We start with an 83-residue helical minibinder that has no settled way of sitting on its target: the modelling cannot place it with confidence. That target is a RelE/ParE family toxin from a type II toxin-antitoxin system of Spirosomataceae.

Here is the target: MNQAKEVYWSALAKDTYADLLKYLLDNYPSEIAINLDEKVKNLINSLQYFDQLCPPSKVVKNYHKCVINKHNSLIYRINNNHIEIVAFIDNRSDFAY

And here is our first working design: MTPEEEAREAYARLNDEAEREGVARVLAFPGRNRLEIILRIIFLMGAAEDPEYSPEVRELARRFKEALARYYRAVVAEARAQR

Computed backbone of the complex, before any changes:
Amino acid sequence: MNQAKEVYWSALAKDTYADLLKYLLDNYPSEIAINLDEKVKNLINSLQYFDQLCPPSKVVKNYHKCVINKHNSLIYRINNNHIEIVAFIDNRSDFAY
Amino acid sequence: MTPEEEAREAYARLNDEAEREGVARVLAFPGRNRLEIILRIIFLMGAAEDPEYSPEVRELARRFKEALARYYRAVVAEARAQR
Repeated sequence: MNQAKEVYWSALAKDTYADLLKYLLDNYPSEIAINLDEKVKNLINSLQYFDQLCPPSKVVKNYHKCVINKHNSLIYRINNNHIEIVAFIDNRSDFAY
Repeated sequence: MTPEEEAREAYARLNDEAEREGVARVLAFPGRNRLEIILRIIFLMGAAEDPEYSPEVRELARRFKEALARYYRAVVAEARAQR
């Protein structure tokens, strides 16, 4: 049985997640934000056991990008044998990443 | 100083030191696009920890990253006030 890695959230991840949740709560029924939060919790739980679960980012070396849904992705890295949640980003950006 | 002015100053100091050391990787300032700011912060997190850069460049990258985090929050707050 694999041991779960510890997870911590960067300041950027906290800020971008708060922005995302606030946007959803301001513009949609609360179920949308609740469902996203559940998906994120489940994804992070999986990352604790399978740190290569999501593919490496082509734009930001040593980081991994997990598509959460059509509009949002989670960026993470493995740092000193911990999972660091780095940022939440919008998939529909014109940026190549 | 405003968060934008602080971020531009930190950018200039990193760029000046990189030029002095002959390191050609000078990133453009991200402007006010939230995703561009986020991606620049992520790049700088890596650069601040990259042993191929000098301690001086790594410290300046860390400072620019921190200034960009404050700038990001200001950009978000300003956008919310205009809605």

Every structure and every shift in binding we discuss is computed, not measured. Changes are always to the binder, and each mutant is built from, and compared with, the working design, our best so far.

## Mutant 1: N33M+Y72L

We put methionine in a loop and leucine in helix 3, with no reliable contacts known for either old residue. A note on N33M+Y72L: predicted binding goes down. The placement stays uncertain, so we cannot tell which change is responsible.

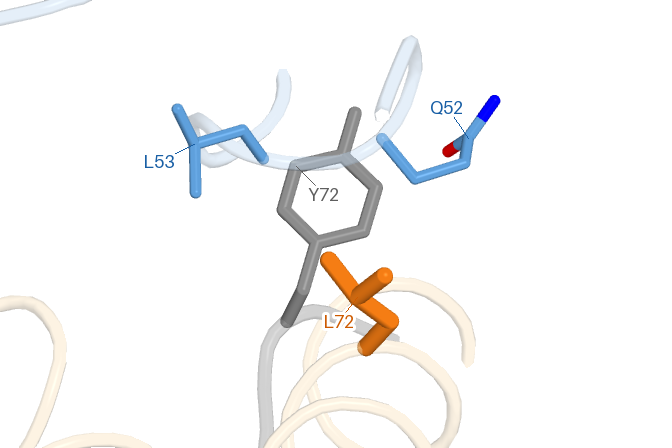
Y72L near target Q52 and L53, with the old binder overlaid on the new pose, the old side chain gray, the new one orange and target residues blue. These views use one predicted model apiece and draw its polar contacts as dashes; the discussion ignores those that don't recur across predictions.

## Mutant 2: R73D

Here we reverse a charge in helix 3, where the arginine's partners are unresolved. The R73D variant shows reduced predicted binding. It has no dependable pose either, though the positive charge may matter.

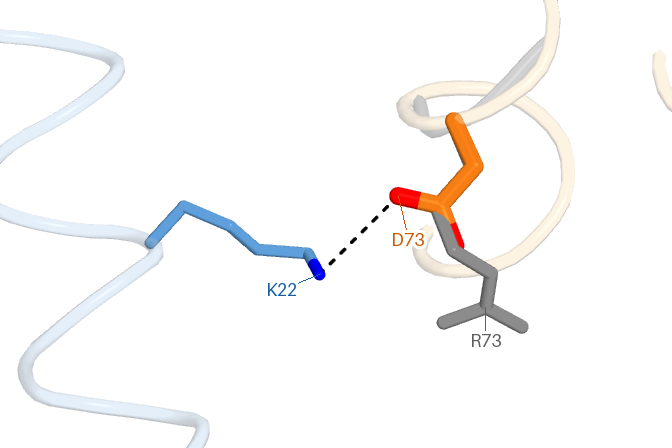
R73D near target K22, with the old binder overlaid on the new pose.

## Mutant 3: Y72R

Next door, a tyrosine with no established contacts becomes a positively charged arginine. If Y72R is engineered into this binder, the target is expected to find it a looser partner. We have no trustworthy interface to explain why.

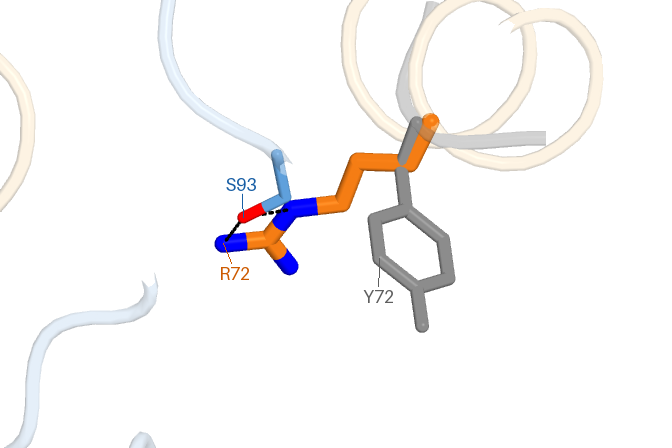
Y72R near target S93, with the old binder overlaid on the new pose.

## Mutant 4: E49D

In helix 2, we shorten an acidic side chain whose contacts are unknown. E49D is likely neutral for binding, relative to the working design. The pose remains unclear, and keeping the charge may be why little happens. We retain glutamate.

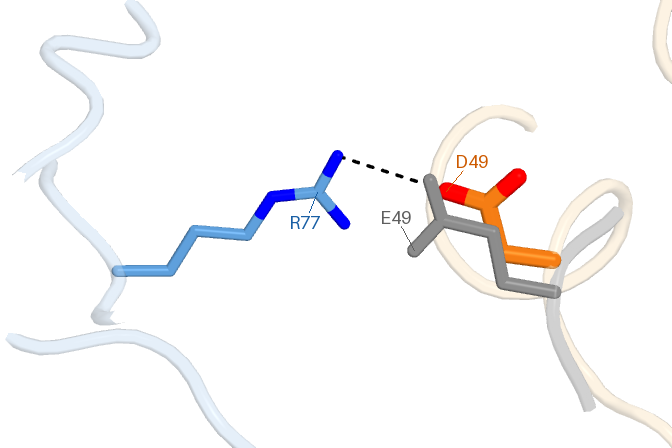
E49D beside target R77.

## Mutant 5: R73V

Binder R73, its partners still unresolved, now becomes a small, nonpolar valine. When you put R73V into the binder, predicted affinity falls. No clear pose emerges, but losses with both aspartate and valine suggest that arginine's charge or reach is useful.

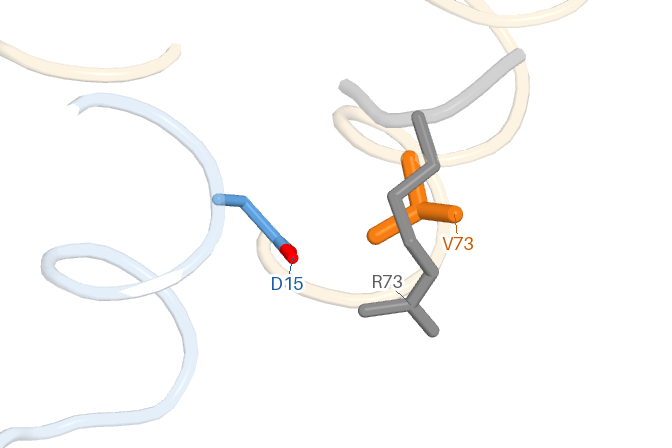
R73V beside target D15.

## Mutant 6: I42M+E49A

In helix 2, we swap a branched side chain for a flexible one and remove an acid, with no firm contacts known for either. I42M+E49A is a predicted loss for binding. Without a settled pose the cause stays open, and we keep the starting sequence.

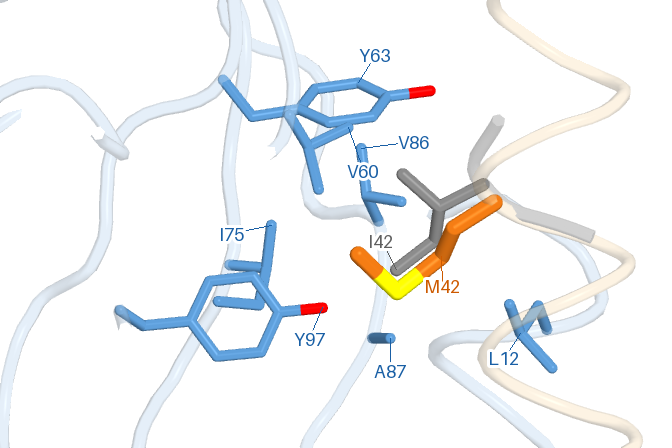
I42M among target L12, Y63, V86 and A87.

## Mutant 7: N33Y

The binder's loop asparagine, with no known partner, becomes a larger, aromatic tyrosine. A note on N33Y: predicted binding goes up. The binder now takes a credible pose, yet its Y33 makes no consistent contact with the target, so the benefit may be indirect. We carry N33Y forward.

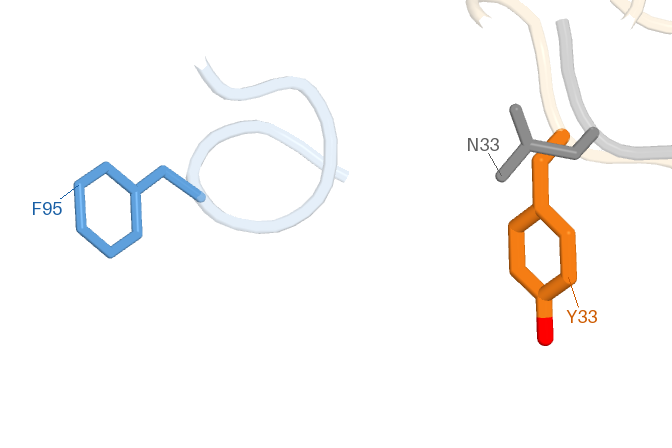
N33Y near target F95.

## Mutant 8: E49Q+A69L

In this pose, binder E49 forms a salt bridge with target R77, while binder A69, in helix 3, has no lasting contact. The E49Q+A69L variant shows improved predicted binding.

The new leucine rests against target A11 and L12, the glutamine only grazes target R77, and binder I42 gains a backbone hydrogen bond to target Y63. Added hydrophobic packing plausibly outweighs the lost salt bridge, although we cannot separate the changes. Both join the working design.

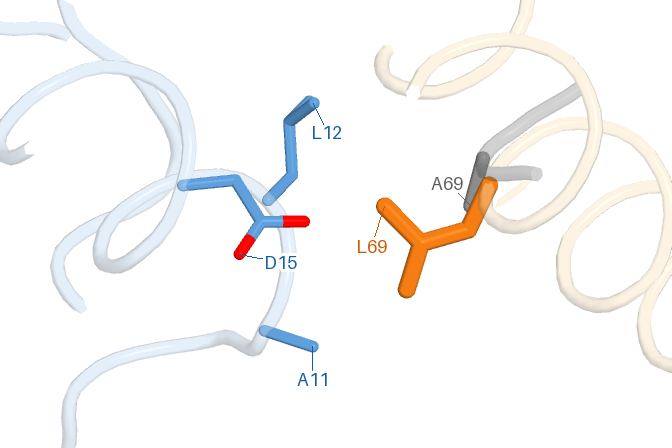
A69L beside target A11, L12 and D15.

## Mutant 9: L35R+L39H

Two leucines in helix 2 become polar. Binder L35 lies against target S93, and binder L39 against target F95 and Y97. If L35R+L39H is engineered in, the target is expected to find this a far looser partner. The pose becomes unreliable, perhaps because leucine suits this partly aromatic target loop better than side chains that are costly to pull out of water.

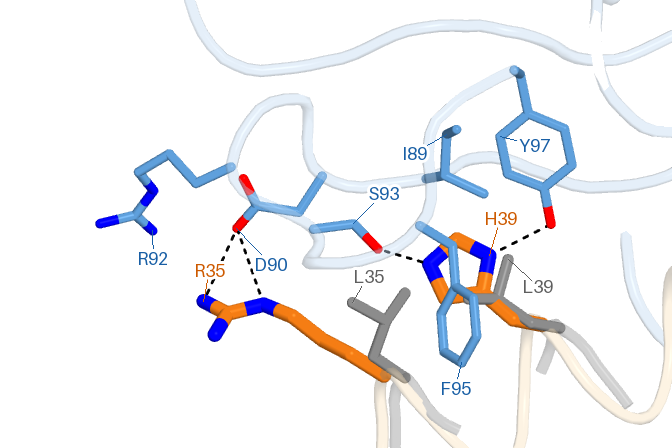
L35R+L39H near target I89, R92, S93, F95 and Y97.

## Mutant 10: L39D+Q49E

Acids now replace binder L39, which meets target F95 and Y97, and binder Q49, which brushes target R77. L39D+Q49E is likely very detrimental to binding, relative to the working design. We lose the defined pose. Since glutamate at 49 was compatible with a pose earlier, a charge against the aromatic rings is the likelier cause, though it is not tested alone.

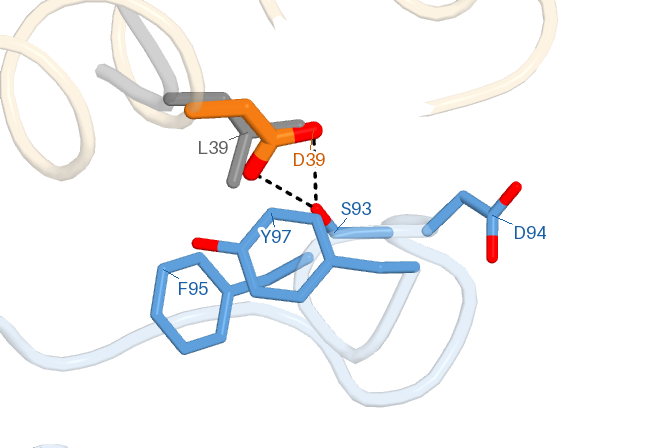
L39D near target S93, D94, F95 and Y97.

## Mutant 11: I38H+L39F

Here we bring two rings into helix 2. Binder I38 sits against target L12 and T16, and binder L39 against target F95 and Y97. When you put I38H+L39F into the binder, predicted affinity falls sharply. The placement is again uncertain. Phenylalanine is still hydrophobic, so the trouble could be its shape, or histidine's bulk and polarity next door.

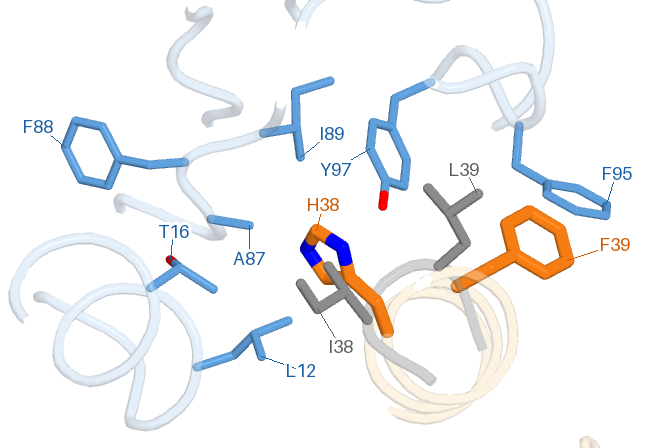
I38H+L39F among target L12, T16, I89, F95 and Y97.

## Mutant 12: I42F+Y72V

One side chain grows and another shrinks. Binder I42 nestles against target Y63, V86 and A87, its backbone hydrogen-bonded to that tyrosine. Binder Y72 leans on target T16 and hydrogen-bonds to target D19. I42F+Y72V is a large predicted loss for binding. No convincing pose survives: phenylalanine may crowd its site, valine cannot supply the side-chain hydrogen bond, and either could matter.

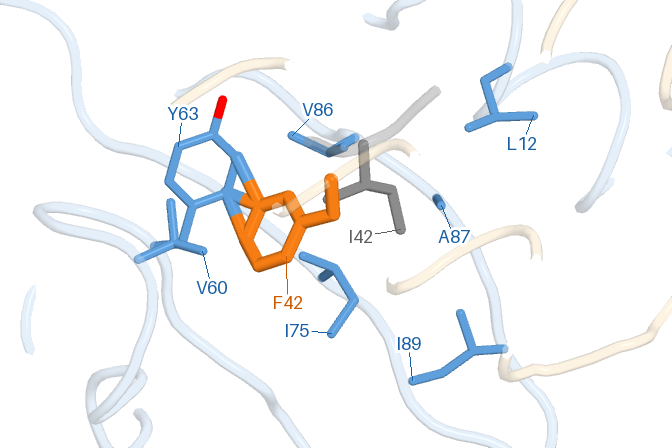
I42F among target L12, Y63, V86 and A87.

## Mutant 13: Y72R

The working design carries N33Y+E49Q+A69L, and arginine again replaces the tyrosine, which here contacts target T16 and D19. A note on Y72R in this setting: predicted binding goes up.

Binder R72 forms a salt bridge with target D19. Elsewhere, binder R80 hydrogen-bonds to that aspartate's backbone and binder R34 meets target A96, while binder I42 leaves target A87. Remember that this same change fared worse in the starting design. Presumably the charge pairing pays only once the other changes have positioned helix 3. We keep Y72R.

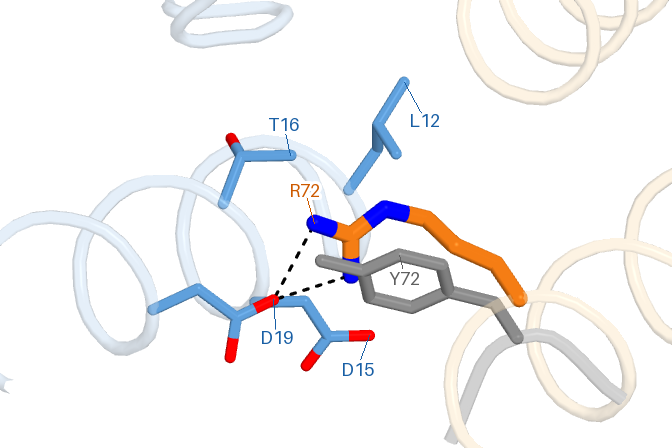
Y72R beside target L12, D15, T16 and D19.

## Mutant 14: A24D+I38V

We add an acid at a loop position with no regular target contact, and trim binder I38, which touches target L12 and T16. The A24D+I38V variant shows improved computed binding.

The valine keeps only target L12, the aspartate finds no stable partner, and the recent contacts of binder R34 and R80 disappear. These contacts do not explain the gain, and neither change can claim it alone. Both go forward.

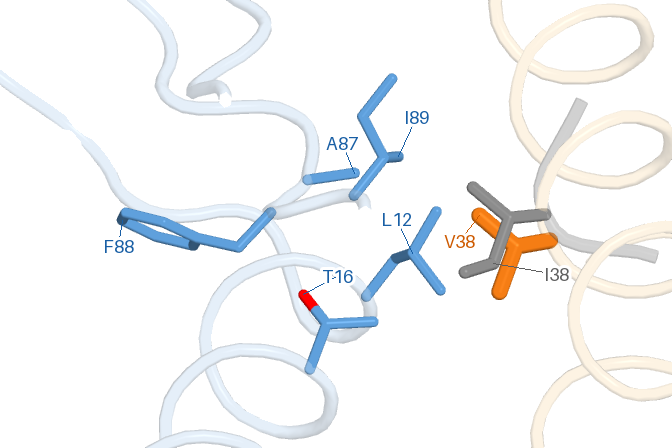
I38V among target L12, T16, A87, F88 and I89.

## Mutant 15: L39H+R72Y

Histidine replaces binder L39, which by now only skims target Y97, and tyrosine replaces binder R72, the salt-bridge partner of target D19. If L39H+R72Y is engineered in, the target is predicted to find this a much looser partner.

Yet the histidine contacts target S93, F95 and Y97, hydrogen-bonding to the serine, and binder V38 reaches target T16. Against that, the tyrosine lies on target D15 with no salt bridge, and binder Q49 loses a hydrogen bond to target N79. The added contacts may fail to repay the lost charge pair or the cost of burying histidine.

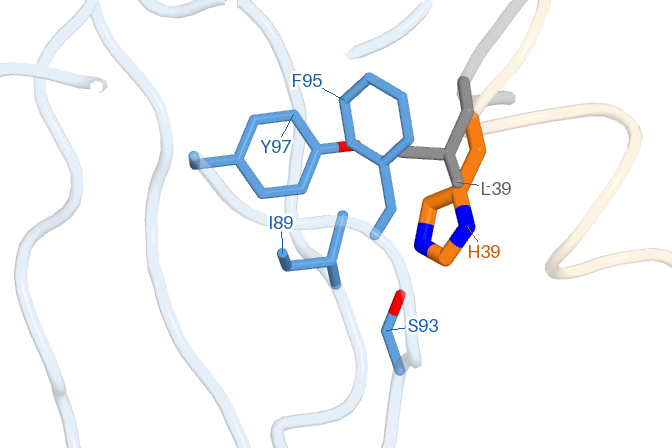
L39H beside target I89, S93, F95 and Y97.

## Mutant 16: L69I+R72Y

Both changes are in helix 3, where binder L69 covers target A11 and L12 and binder R72 pairs with target D19. L69I+R72Y is likely strongly detrimental to binding, relative to the working design. The pose becomes doubtful. This mutant shares R72Y with the previous one, which points toward the salt bridge, though isoleucine's branching near the backbone may also fit poorly.

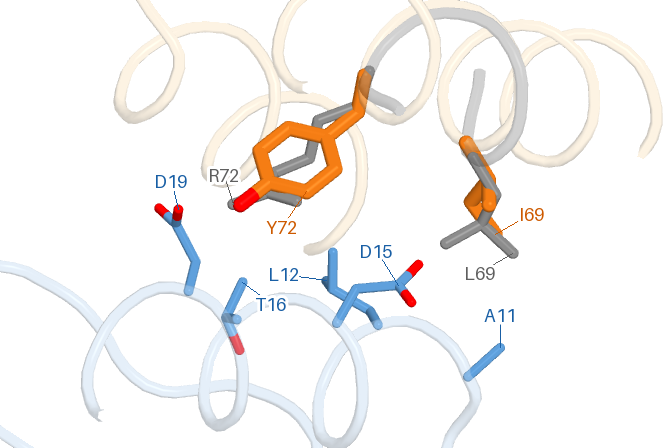
L69I+R72Y near target A11, L12, D15, T16 and D19.

## Mutant 17: E36A+K65A

Alanines replace a glutamate in helix 2 and a lysine in helix 3, neither in sustained contact with the target. When you put E36A+K65A into the binder, predicted affinity rises.

The alanines make no consistent contact either, but binder Q49 shifts its hydrogen bond from target N79 to target R77. Alanine favors helices, so the pair may steady the binder or subtly reseat it. We keep both.

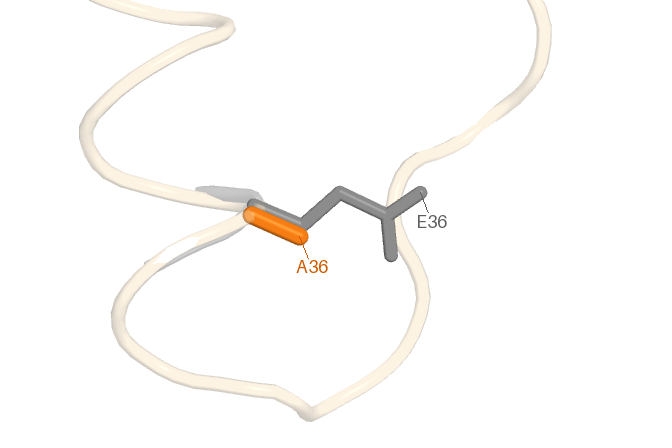
E36A, with no target residue close enough to be drawn.

## What this target wants

Our best design carries A24D+N33Y+E36A+I38V+E49Q+K65A+A69L+Y72R. It is predicted to bind far better than the start, with a confidently modelled interface.

Here is its sequence: MTPEEEAREAYARLNDEAEREGVDRVLAFPGRYRLAIVLRIIFLMGAAQDPEYSPEVRELARRFAEALLRYRRAVVAEARAQR

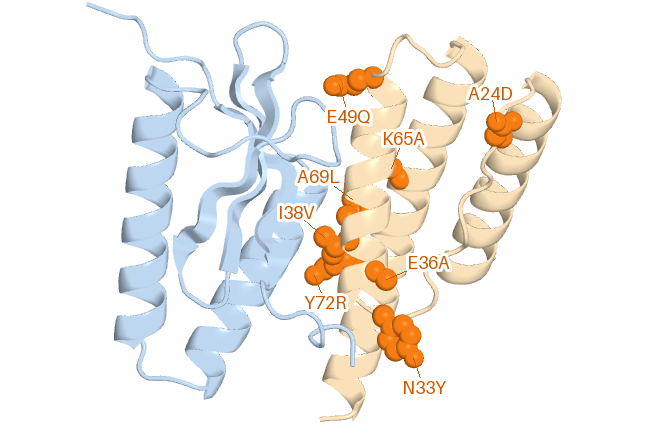
The final complex, with the target pale blue, the binder pale orange and side chains that differ from the start as orange spheres.

The predictions favor a hydrophobic center built from helices 2 and 3. Binder V38, I41 and L69 gather around target L12, with the binder's leucine also covering target A11. Binder I42 meets target Y63 and A87, and binder M45 lies along target R77 and V86. Backbone hydrogen bonds link binder I42 and G46 to target Y63, and binder M45 to target R77. Binder positions 41, 45 and 46 are never varied, so their roles rest on the modelled structure alone.

Around that center, they favor long, positive side chains facing the acidic residues of the target's helix. Binder R73 pairs with target D15, and binder R72 and R80 with target D19, while binder R80 also rests on target K22. At binder position 49, a neutral glutamine hydrogen-bonding to target R77 appears sufficient.

The predictions argue against replacing binder R73 or, once the pose is established, binder R72. They also discourage rings at binder positions 38 and 42 and giving up the leucines at 35, 39 and 69, although that evidence comes from paired changes. Finally, they reward looking beyond direct contacts: tyrosine at binder position 33 helps with no lasting partner, and arginine at 72 helps only in a design ready to use it.